The target is the rhodanese domain of human dual specificity protein phosphatase 7.

Target sequence: GGASLLLLDCRPHELFESSHIETAINLAIPGLMLRRLRKGNLPIRSIIPNHADKERFATRCKAATVLLYDEATAEWQPEPGAPASVLGLLLQKLRDDGCQAYYLQGGFNKFQTEYSEHCE

Starting nanobody, numbered sequentially rather than by an antibody scheme: QVQLVESGGGLVQPGGSLRLSCAASGRTEDLVGVNWVRQPPGKGLEWVSGILLIYGYKTYADSVEGRFTIIRDNDKKMVYLQMTSLKTEDTAVYYCAKGGALIPGGYFDYEGQGTQVTVSS

A model of the two together, with the target as the first chain:
């Protein structure tokens, strides 16, 4: 589309390598780093392993619409007292950093079912 | 900046049909997606349906899947919600909101006054 779109794939790296939405950047967060993310203490660029993708994110994240997806999150409703999901933590961090961030309802599984021609 | 304005609400009987309209204006080339959300009487906002415009990727809440259809018309800068088999629990104020898909915590970017849908015998 005309507007700049950045797709962020929050799934483990092996699932990303198997298949992902075209142009997506993988953000594979090791479990040990989740505490840093909950504290707001994990720069998003630091968890992008591919150097070209890191640069693409860094130069475009403030001007683009950022769209996150995981494997299968369909409808998410935060519950009082419940810990935030990884997807929710990443969305909050991106918004705190000044990005217009959203998530793809249904995740990769729903997208791939009907839009496999846009997956690689 | 993009503005979204909804219209087309009304009073219908259970089992009836209604089509809501969402008109986009301003810098519509910057619009990535559109969502329909609703607020039933005395309740909070709930997501109904969304479309990611670049791919035409459409999604629906379980409560409306099979009954509601989201439709876009790029030439007219319109997104519609075609509602069929309406039930009394569909009574709500409906809003159209910017964005790609549902965000956690109910972050919906809507600015319109909403359009009232009332399903009553």

Nothing here has been measured: all structures and effects on binding are computed predictions.

## Mutant 1: I103D

I103D, in the binder's third complementarity-determining region (CDR3), leaves the modelled interaction about as strong as before. Isoleucine rests against target Y102. Aspartate keeps that contact and adds a salt bridge to R95 on a target helix. Moving a charge out of water has a cost, which may cancel the benefit of pairing it. The starting design remains the incumbent, the best so far and the basis for the next mutant.

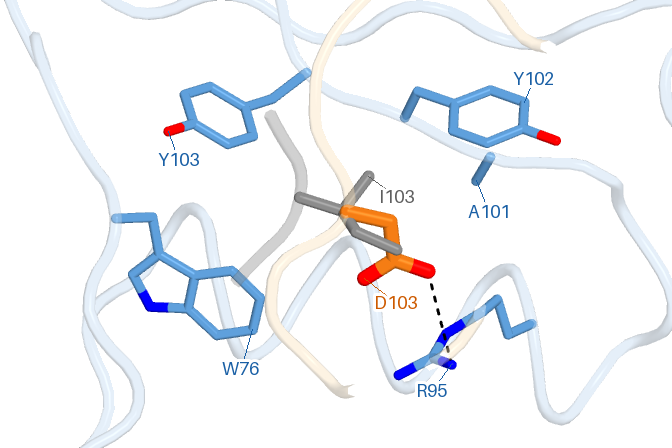
I103D near target R95 and Y102, with the old side chain in gray, the new one in orange and target residues in blue. Throughout, dashed lines are the polar contacts of just the one model drawn; only those that persist from model to model count as bonds in the text.

## Mutant 2: A101W and P104H

With A101W and P104H, the modelled interaction is essentially unchanged. Tryptophan keeps alanine's contacts with target L104 and Q105 and adds Y103. Histidine, like proline, meets target W76, but trades Y103 for P78, R95 and a hydrogen bond to Q92. The larger side chains reach more of the target without a net advantage, and neither is kept.

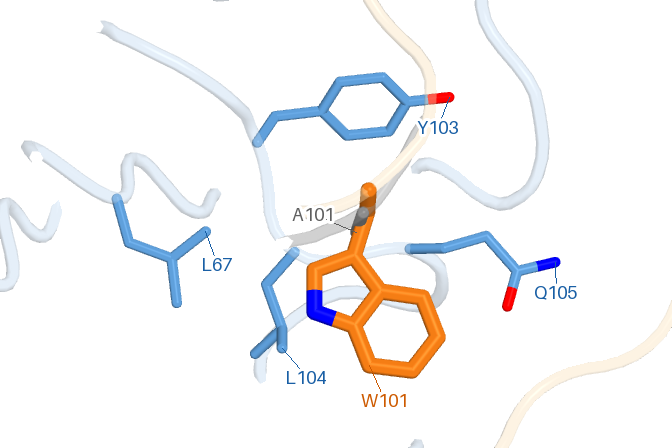
A101W beside target L67, Y103, L104 and Q105.

## Mutant 3: I103M

I103M makes no appreciable difference to the modelled interaction. Methionine lies against target Y102 just as isoleucine does, suggesting that either hydrophobic shape serves in this pose. Binder L102 gains a backbone hydrogen bond with target Y103, while binder T59 loses contact with target K110. The incumbent stays.

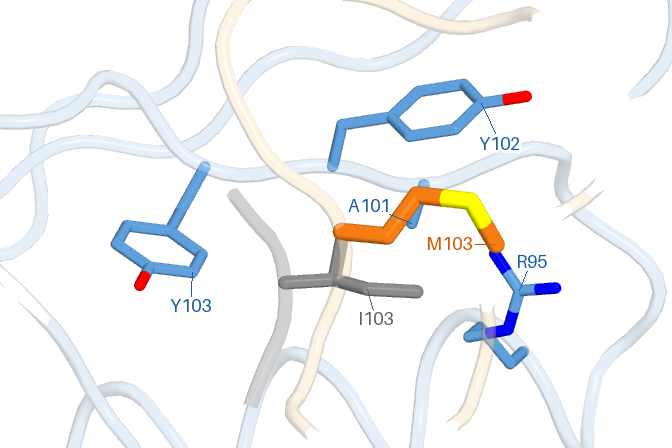
I103M beside target R95, Y102 and Y103.

## Mutant 4: I103E and P104G

The modelled interaction holds steady under I103E and P104G. Binder residue 103 leaves target Y102 for E75, W76 and Y103, hydrogen bonding to the last two. Glycine gives up proline's packing against target W76 and Y103, and its backbone bonds to target R95. The loop seems to exchange one arrangement for a comparable one, and the mutations are dropped.

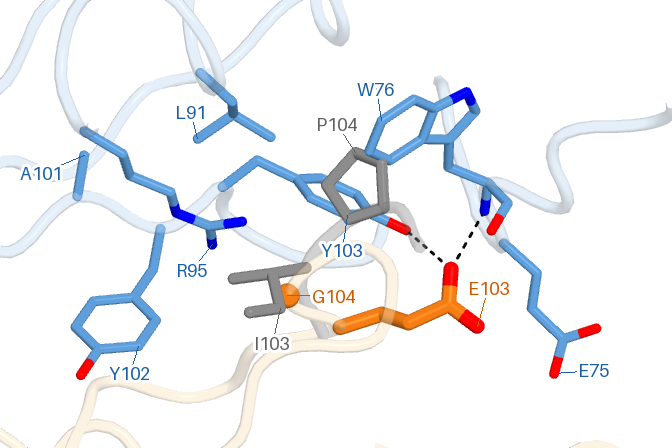
I103E and P104G among target E75, W76, R95, Y102 and Y103.

## Mutant 5: A101S, L102G and P104F

Together, A101S, L102G and P104F make the modelled interaction stronger. Serine replaces alanine's packing against target L104 and Q105 with a hydrogen bond to the Q105 backbone. Glycine removes a leucine that only grazes the target. Phenylalanine retains proline's partners, target W76 and Y103, and extends to L87, G88 and L91.

An aromatic ring suits that largely hydrophobic patch, and glycine may help the loop settle, but the individual contributions cannot be separated. All three mutations enter the new incumbent.

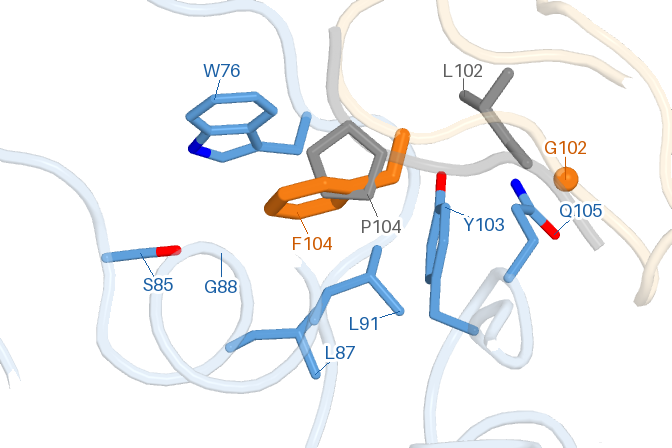
P104F and L102G with target W76, L87, G88, L91, Y103 and Q105.

## Mutant 6: K58P, I103P and F104P

K58P, I103P and F104P leave the modelled interaction roughly level with the incumbent's. In CDR2, P58 meets target Y115, whereas lysine only brushes target K110. Binder P103 preserves a backbone hydrogen bond to target Y103 and adds packing. Binder P104 surrenders phenylalanine's hydrophobic contacts for a backbone bond to target R95. Either those contacts are dispensable or the other changes compensate. None of the prolines is adopted.

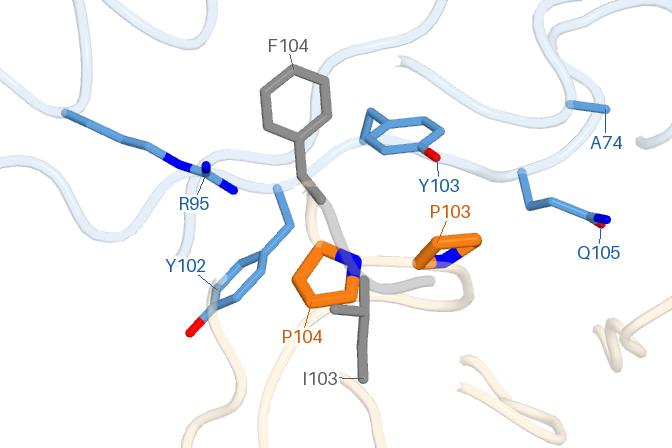
F104P and I103P near target R95, Y103 and Q105, with the old binder laid onto the new pose.

## Mutant 7: Y55I and Y107Q

The pair Y55I and Y107Q makes the modelled interaction far weaker. In the incumbent, binder Y55 sits against target F111 and H118, and binder Y107 against target R95 and Y102. The mutant cannot be placed reliably on the target, so there are no new contacts to interpret. Losing a broad aromatic face is a plausible cause, though either site could be responsible. Both tyrosines stay.

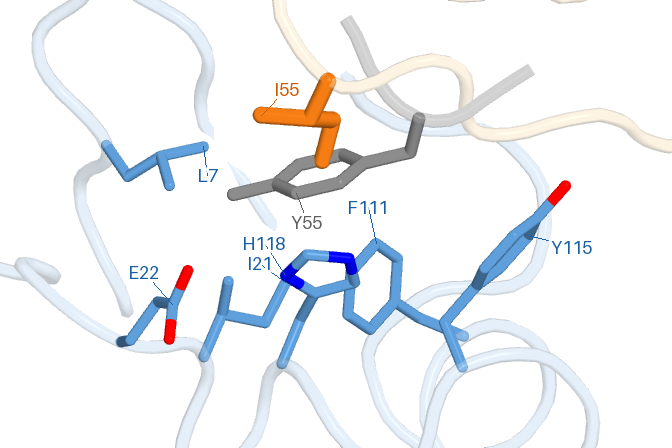
Y55I with target L7, I21, E22, F111, Y115 and H118.

## Mutant 8: E29V

The modelled interaction weakens with E29V, in CDR1. Glutamate only skims target G1, and valine only skims target S4, so local contacts explain little. The binder shifts, however, and despite new hydrogen bonds elsewhere, its Y57 loses both packing with target L104 and a bond to the Q105 backbone. A peripheral mutation may thus act through the whole pose. Glutamate is retained.

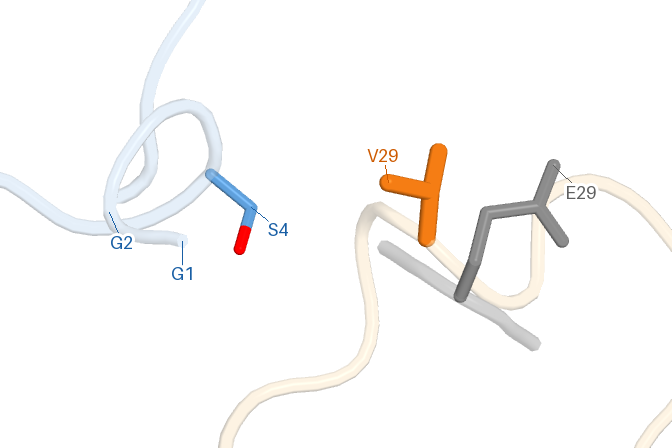
E29V near target G1, G2 and S4.

## Mutant 9: D30N and Y55F

D30N and Y55F yield a slightly stronger modelled interaction. Binder residue 30 goes from a marginal contact with target T65 to a backbone hydrogen bond. Phenylalanine keeps tyrosine's contacts with target F111 and H118 and adds L7, I21 and E22.

Without its hydroxyl, the ring may fit this mostly nonpolar site better. The pose also shifts, bringing a bond from the binder's K58 backbone to target Y115, so the gain has several possible sources. This mutant becomes the incumbent.

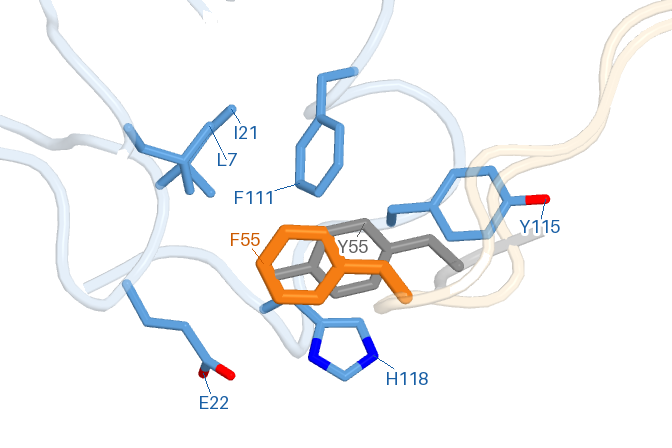
Y55F among target L7, I21, E22, F111 and H118.

## Mutant 10: K58N, F104S and G105S

After K58N, F104S and G105S, the modelled interaction is much weaker. Two backbone hydrogen bonds disappear: binder 58 to target Y115, and binder 104 to target Q105. Binder S104 touches target W76 instead, while S105 finds no lasting partner in the shifted pose. Side chains influence backbone shape, so replacing them may disrupt bonds they do not make themselves. The incumbent stands.

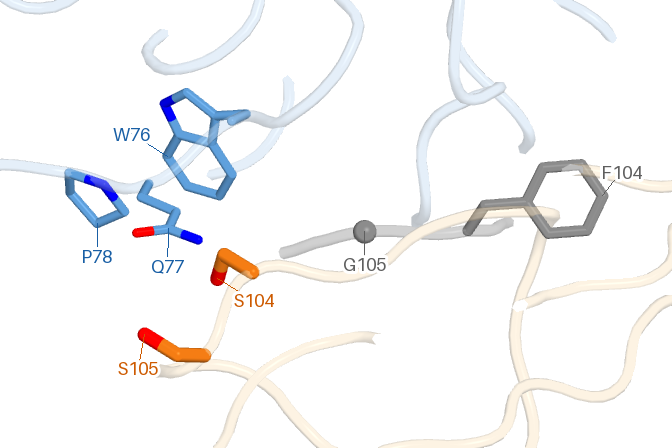
F104S and G105S near target W76, Q77 and P78, with the old binder laid onto the new pose.

## Mutant 11: L31I and V34L

L31I and V34L strengthen the modelled interaction a little. Neither original residue has a stable contact with the target. Afterwards, binder I31 just reaches target A3, and L34 still has no partner. The contacts do not explain the gain, although altered packing within the nanobody might. Both mutations carry forward.

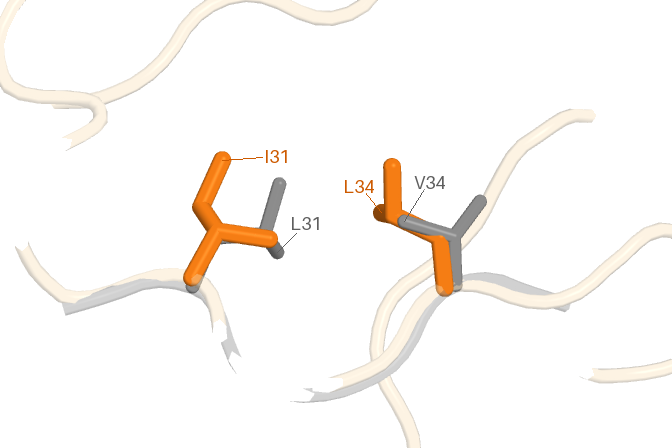
L31I and V34L, with no target residue close enough to draw.

## Mutant 12: I54E

I54E, in CDR2, gives a small increase in the strength of the modelled interaction. Isoleucine hardly reaches L5 on a target strand, whereas glutamate packs against it. A charged residue can do this because its methylene groups offer nonpolar surface, perhaps leaving the carboxylate in water. The mutation joins the incumbent.

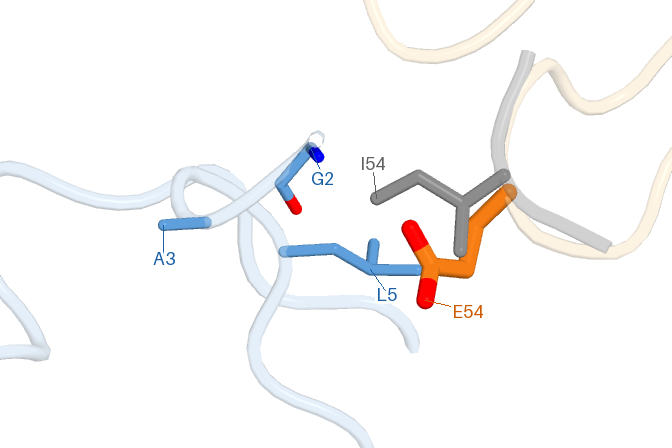
I54E beside target G2, A3 and L5.

## Mutant 13: S101D and G102N

With S101D and G102N, the modelled interaction gets weaker. Aspartate keeps serine's contact with target W76 and backbone bond with Y103, adding packing and a salt bridge to target R95. Asparagine hydrogen bonds to target Q105, which glycine only grazes.

Elsewhere, though, binder I103 and F104 lose their backbone bonds to target Q105, and binder G56 loses its bond to target Y115. Binder E65 also approaches the like-charged target E114. These costs appear to outweigh the local gains, and the pair is discarded.

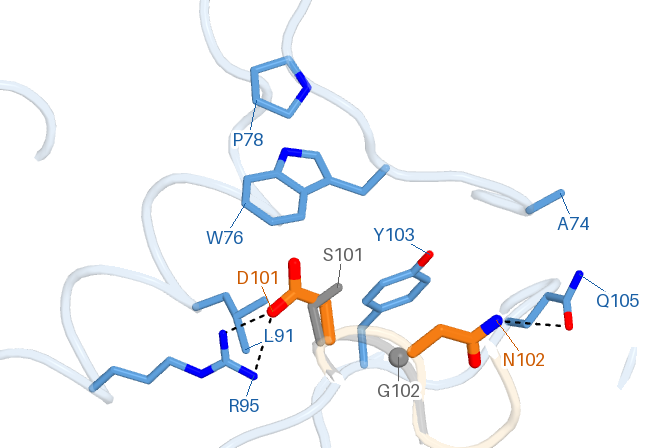
S101D and G102N with target W76, L91, R95, Y103 and Q105.

## Mutant 14: G56S and K58I

G56S and K58I weaken the modelled interaction. Serine preserves glycine's backbone hydrogen bond to target Y115, but isoleucine loses lysine's and only skirts target E114 and Y115. As the pose moves, binder G100 loses its bond to target R95 and binder S101 its packing with target W76. The disturbance seems to spread from CDR2 to CDR3. Neither mutation is kept.

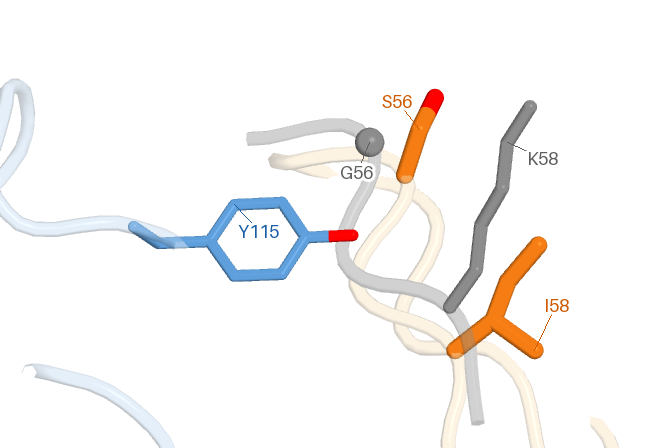
G56S and K58I beside target Y115.

## Mutant 15: L53F and Y107P

The modelled interaction grows stronger with L53F and Y107P. Neither position holds a consistent target contact in the incumbent or the mutant. Binder S101 gains packing against target Y103, while binder T59 loses a hydrogen bond to target K110. Proline might steady CDR3 by restricting its backbone, but the contacts establish no cause. This is the new incumbent.

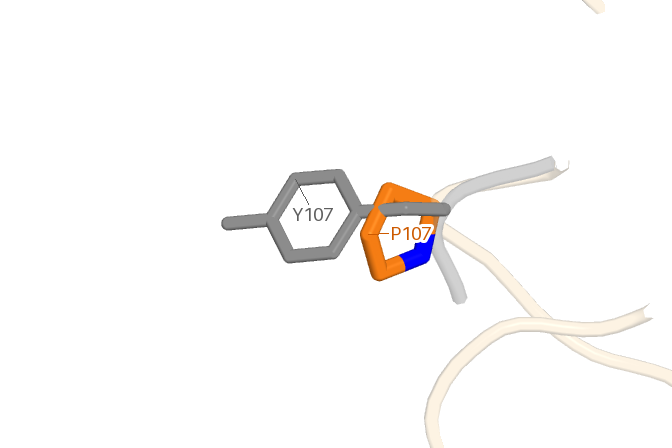
Y107P, with no target residue near enough to show.

## Mutant 16: N30D and G102L

N30D and G102L restore two starting residues, and the modelled interaction becomes far weaker. Binder residue 30 loses its backbone hydrogen bonds to target T65 and Q100. Leucine packs against target Y103 and Q105, but the pose shifts and binder S101 loses its backbone pairing with target Y103. Binder E54 also ends up near the negative charge of target E22. Leucine may crowd CDR3, aspartate may unseat CDR1, or both. The incumbent is unchanged.

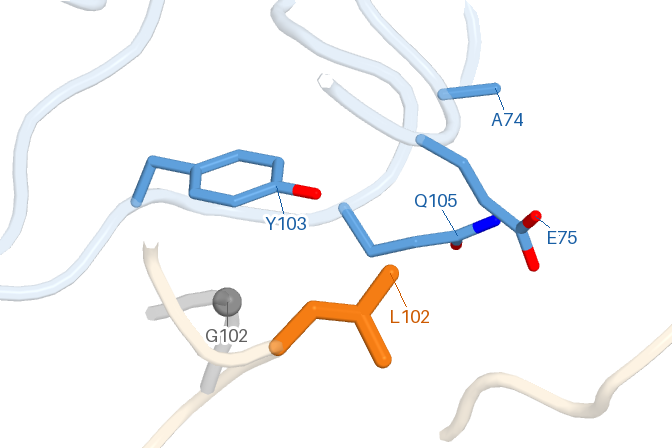
G102L near target A74, E75, Y103 and Q105.

## Mutant 17: G100L and I103M

Combining G100L with I103M sharply weakens the modelled interaction. In the incumbent, binder I103 nestles against target L67, Y102 and L104, with backbone bonds to target Y103 and Q105. Methionine retains only a glancing contact with Q105. Leucine loses glycine's bond to target R95 and settles against target T65, L67 and Y102.

Leucine may therefore displace binder residue 103. I103M alone is neutral in mutant 3, but the loop sits differently there, so methionine could still contribute. Both mutations are rejected.

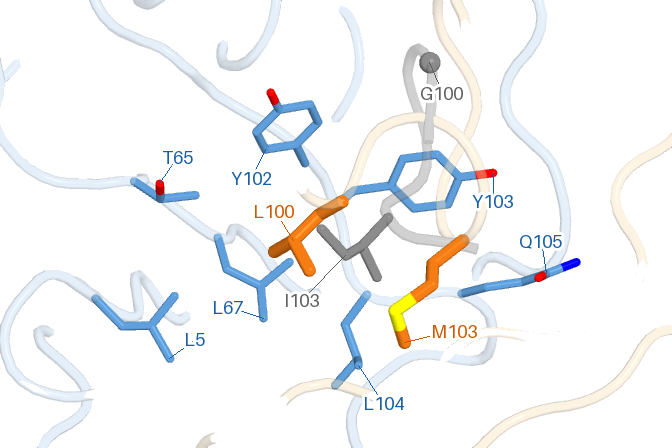
I103M and G100L with target T65, L67, Y102, Y103, L104 and Q105.

## Mutant 18: F55A and S101V

F55A and S101V leave the modelled interaction much weaker, with no dependable binding pose. Alanine removes the ring that contacts target L7, I21, E22, F111 and H118. Valine puts a branched side chain where serine fits against target W76 and Y103. Either lost packing or crowding could account for the result, and the incumbent stays.

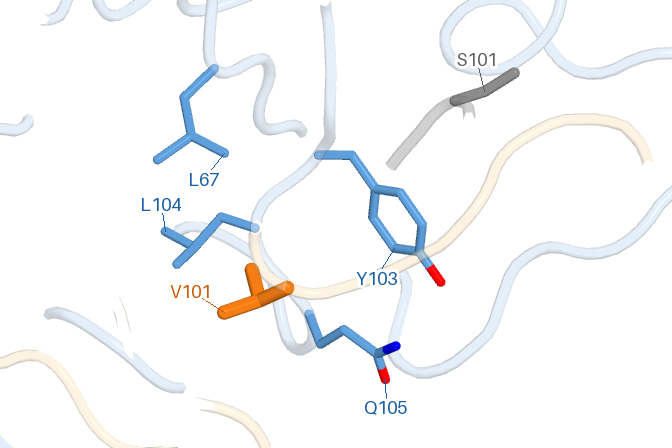
S101V near target L67, Y103, L104 and Q105, with the old binder laid onto the new pose.

## Mutant 19: F55S and S101E

Under F55S and S101E, the modelled interaction weakens greatly, and the binder's placement is again uncertain. Serine cannot supply phenylalanine's nonpolar surface, and glutamate brings length and charge to the position beside target W76 and Y103. Every mutant lacking an aromatic residue at binder 55 fares this way, which implicates the ring, although each carries a second mutation. Neither change is kept.

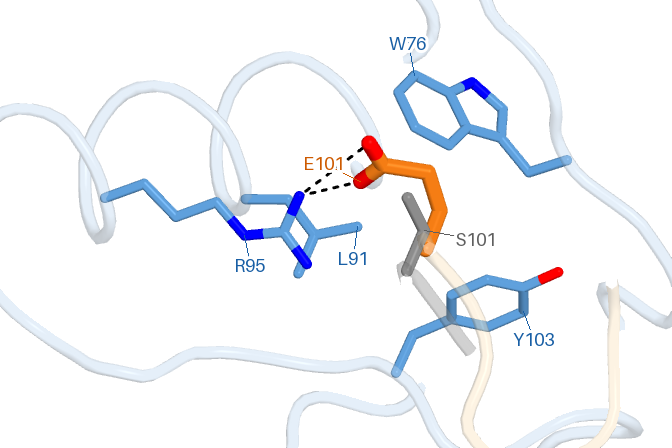
S101E with target W76, L91, R95 and Y103.

## The final design

The best design is mutant 15, carrying D30N, L31I, V34L, L53F, I54E, Y55F, A101S, L102G, P104F and Y107P. Its modelled interaction is far stronger than the starting design's, and its interface is predicted with confidence.

Final sequence: QVQLVESGGGLVQPGGSLRLSCAASGRTENIVGLNWVRQPPGKGLEWVSGILFEFGYKTYADSVEGRFTIIRDNDKKMVYLQMTSLKTEDTAVYYCAKGGSGIFGGPFDYEGQGTQVTVSS

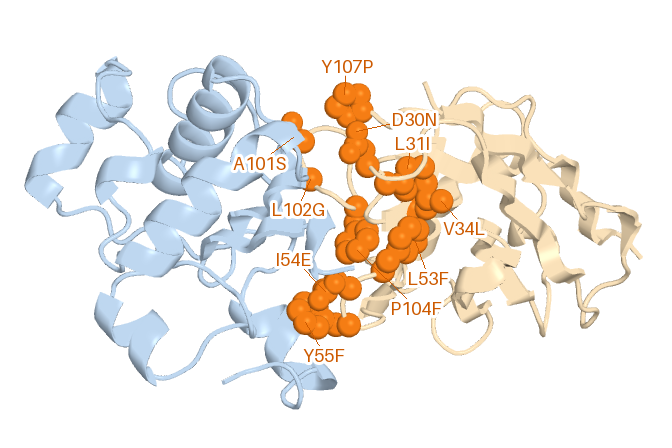
The final complex, with the target in pale blue, the binder in pale orange and side chains that differ from the start as orange spheres.

## What this target wants

In CDR2, the predictions favor an aromatic residue at binder 55, with phenylalanine filling the site around target L7, I21, F111 and H118. Binder Y57 covers target L104, F111 and Y115, while the backbones of binder G56 and K58 bond to that same Y115. At binder 54, glutamate is slightly preferred to isoleucine.

In CDR3, they favor small residues at binder 100 to 102, followed by hydrophobic I103 and F104. This combination presents backbone hydrogen bonds to target R95, Y103 and Q105. In CDR1, binder N30 bonds through its backbone to target T65 and Q100, and nonpolar V32 meets target L5 and T65. Binder F53 and P107 are favored as a pair despite lacking steady contacts.

The predictions argue against removing the ring at binder 55, enlarging the final loop's small residues, or trading backbone hydrogen bonds for side-chain contacts. Neither mutant that adds a salt bridge to target R95 improves predicted binding. Because most mutations come in groups, these preferences apply most safely to the combinations and pose seen here.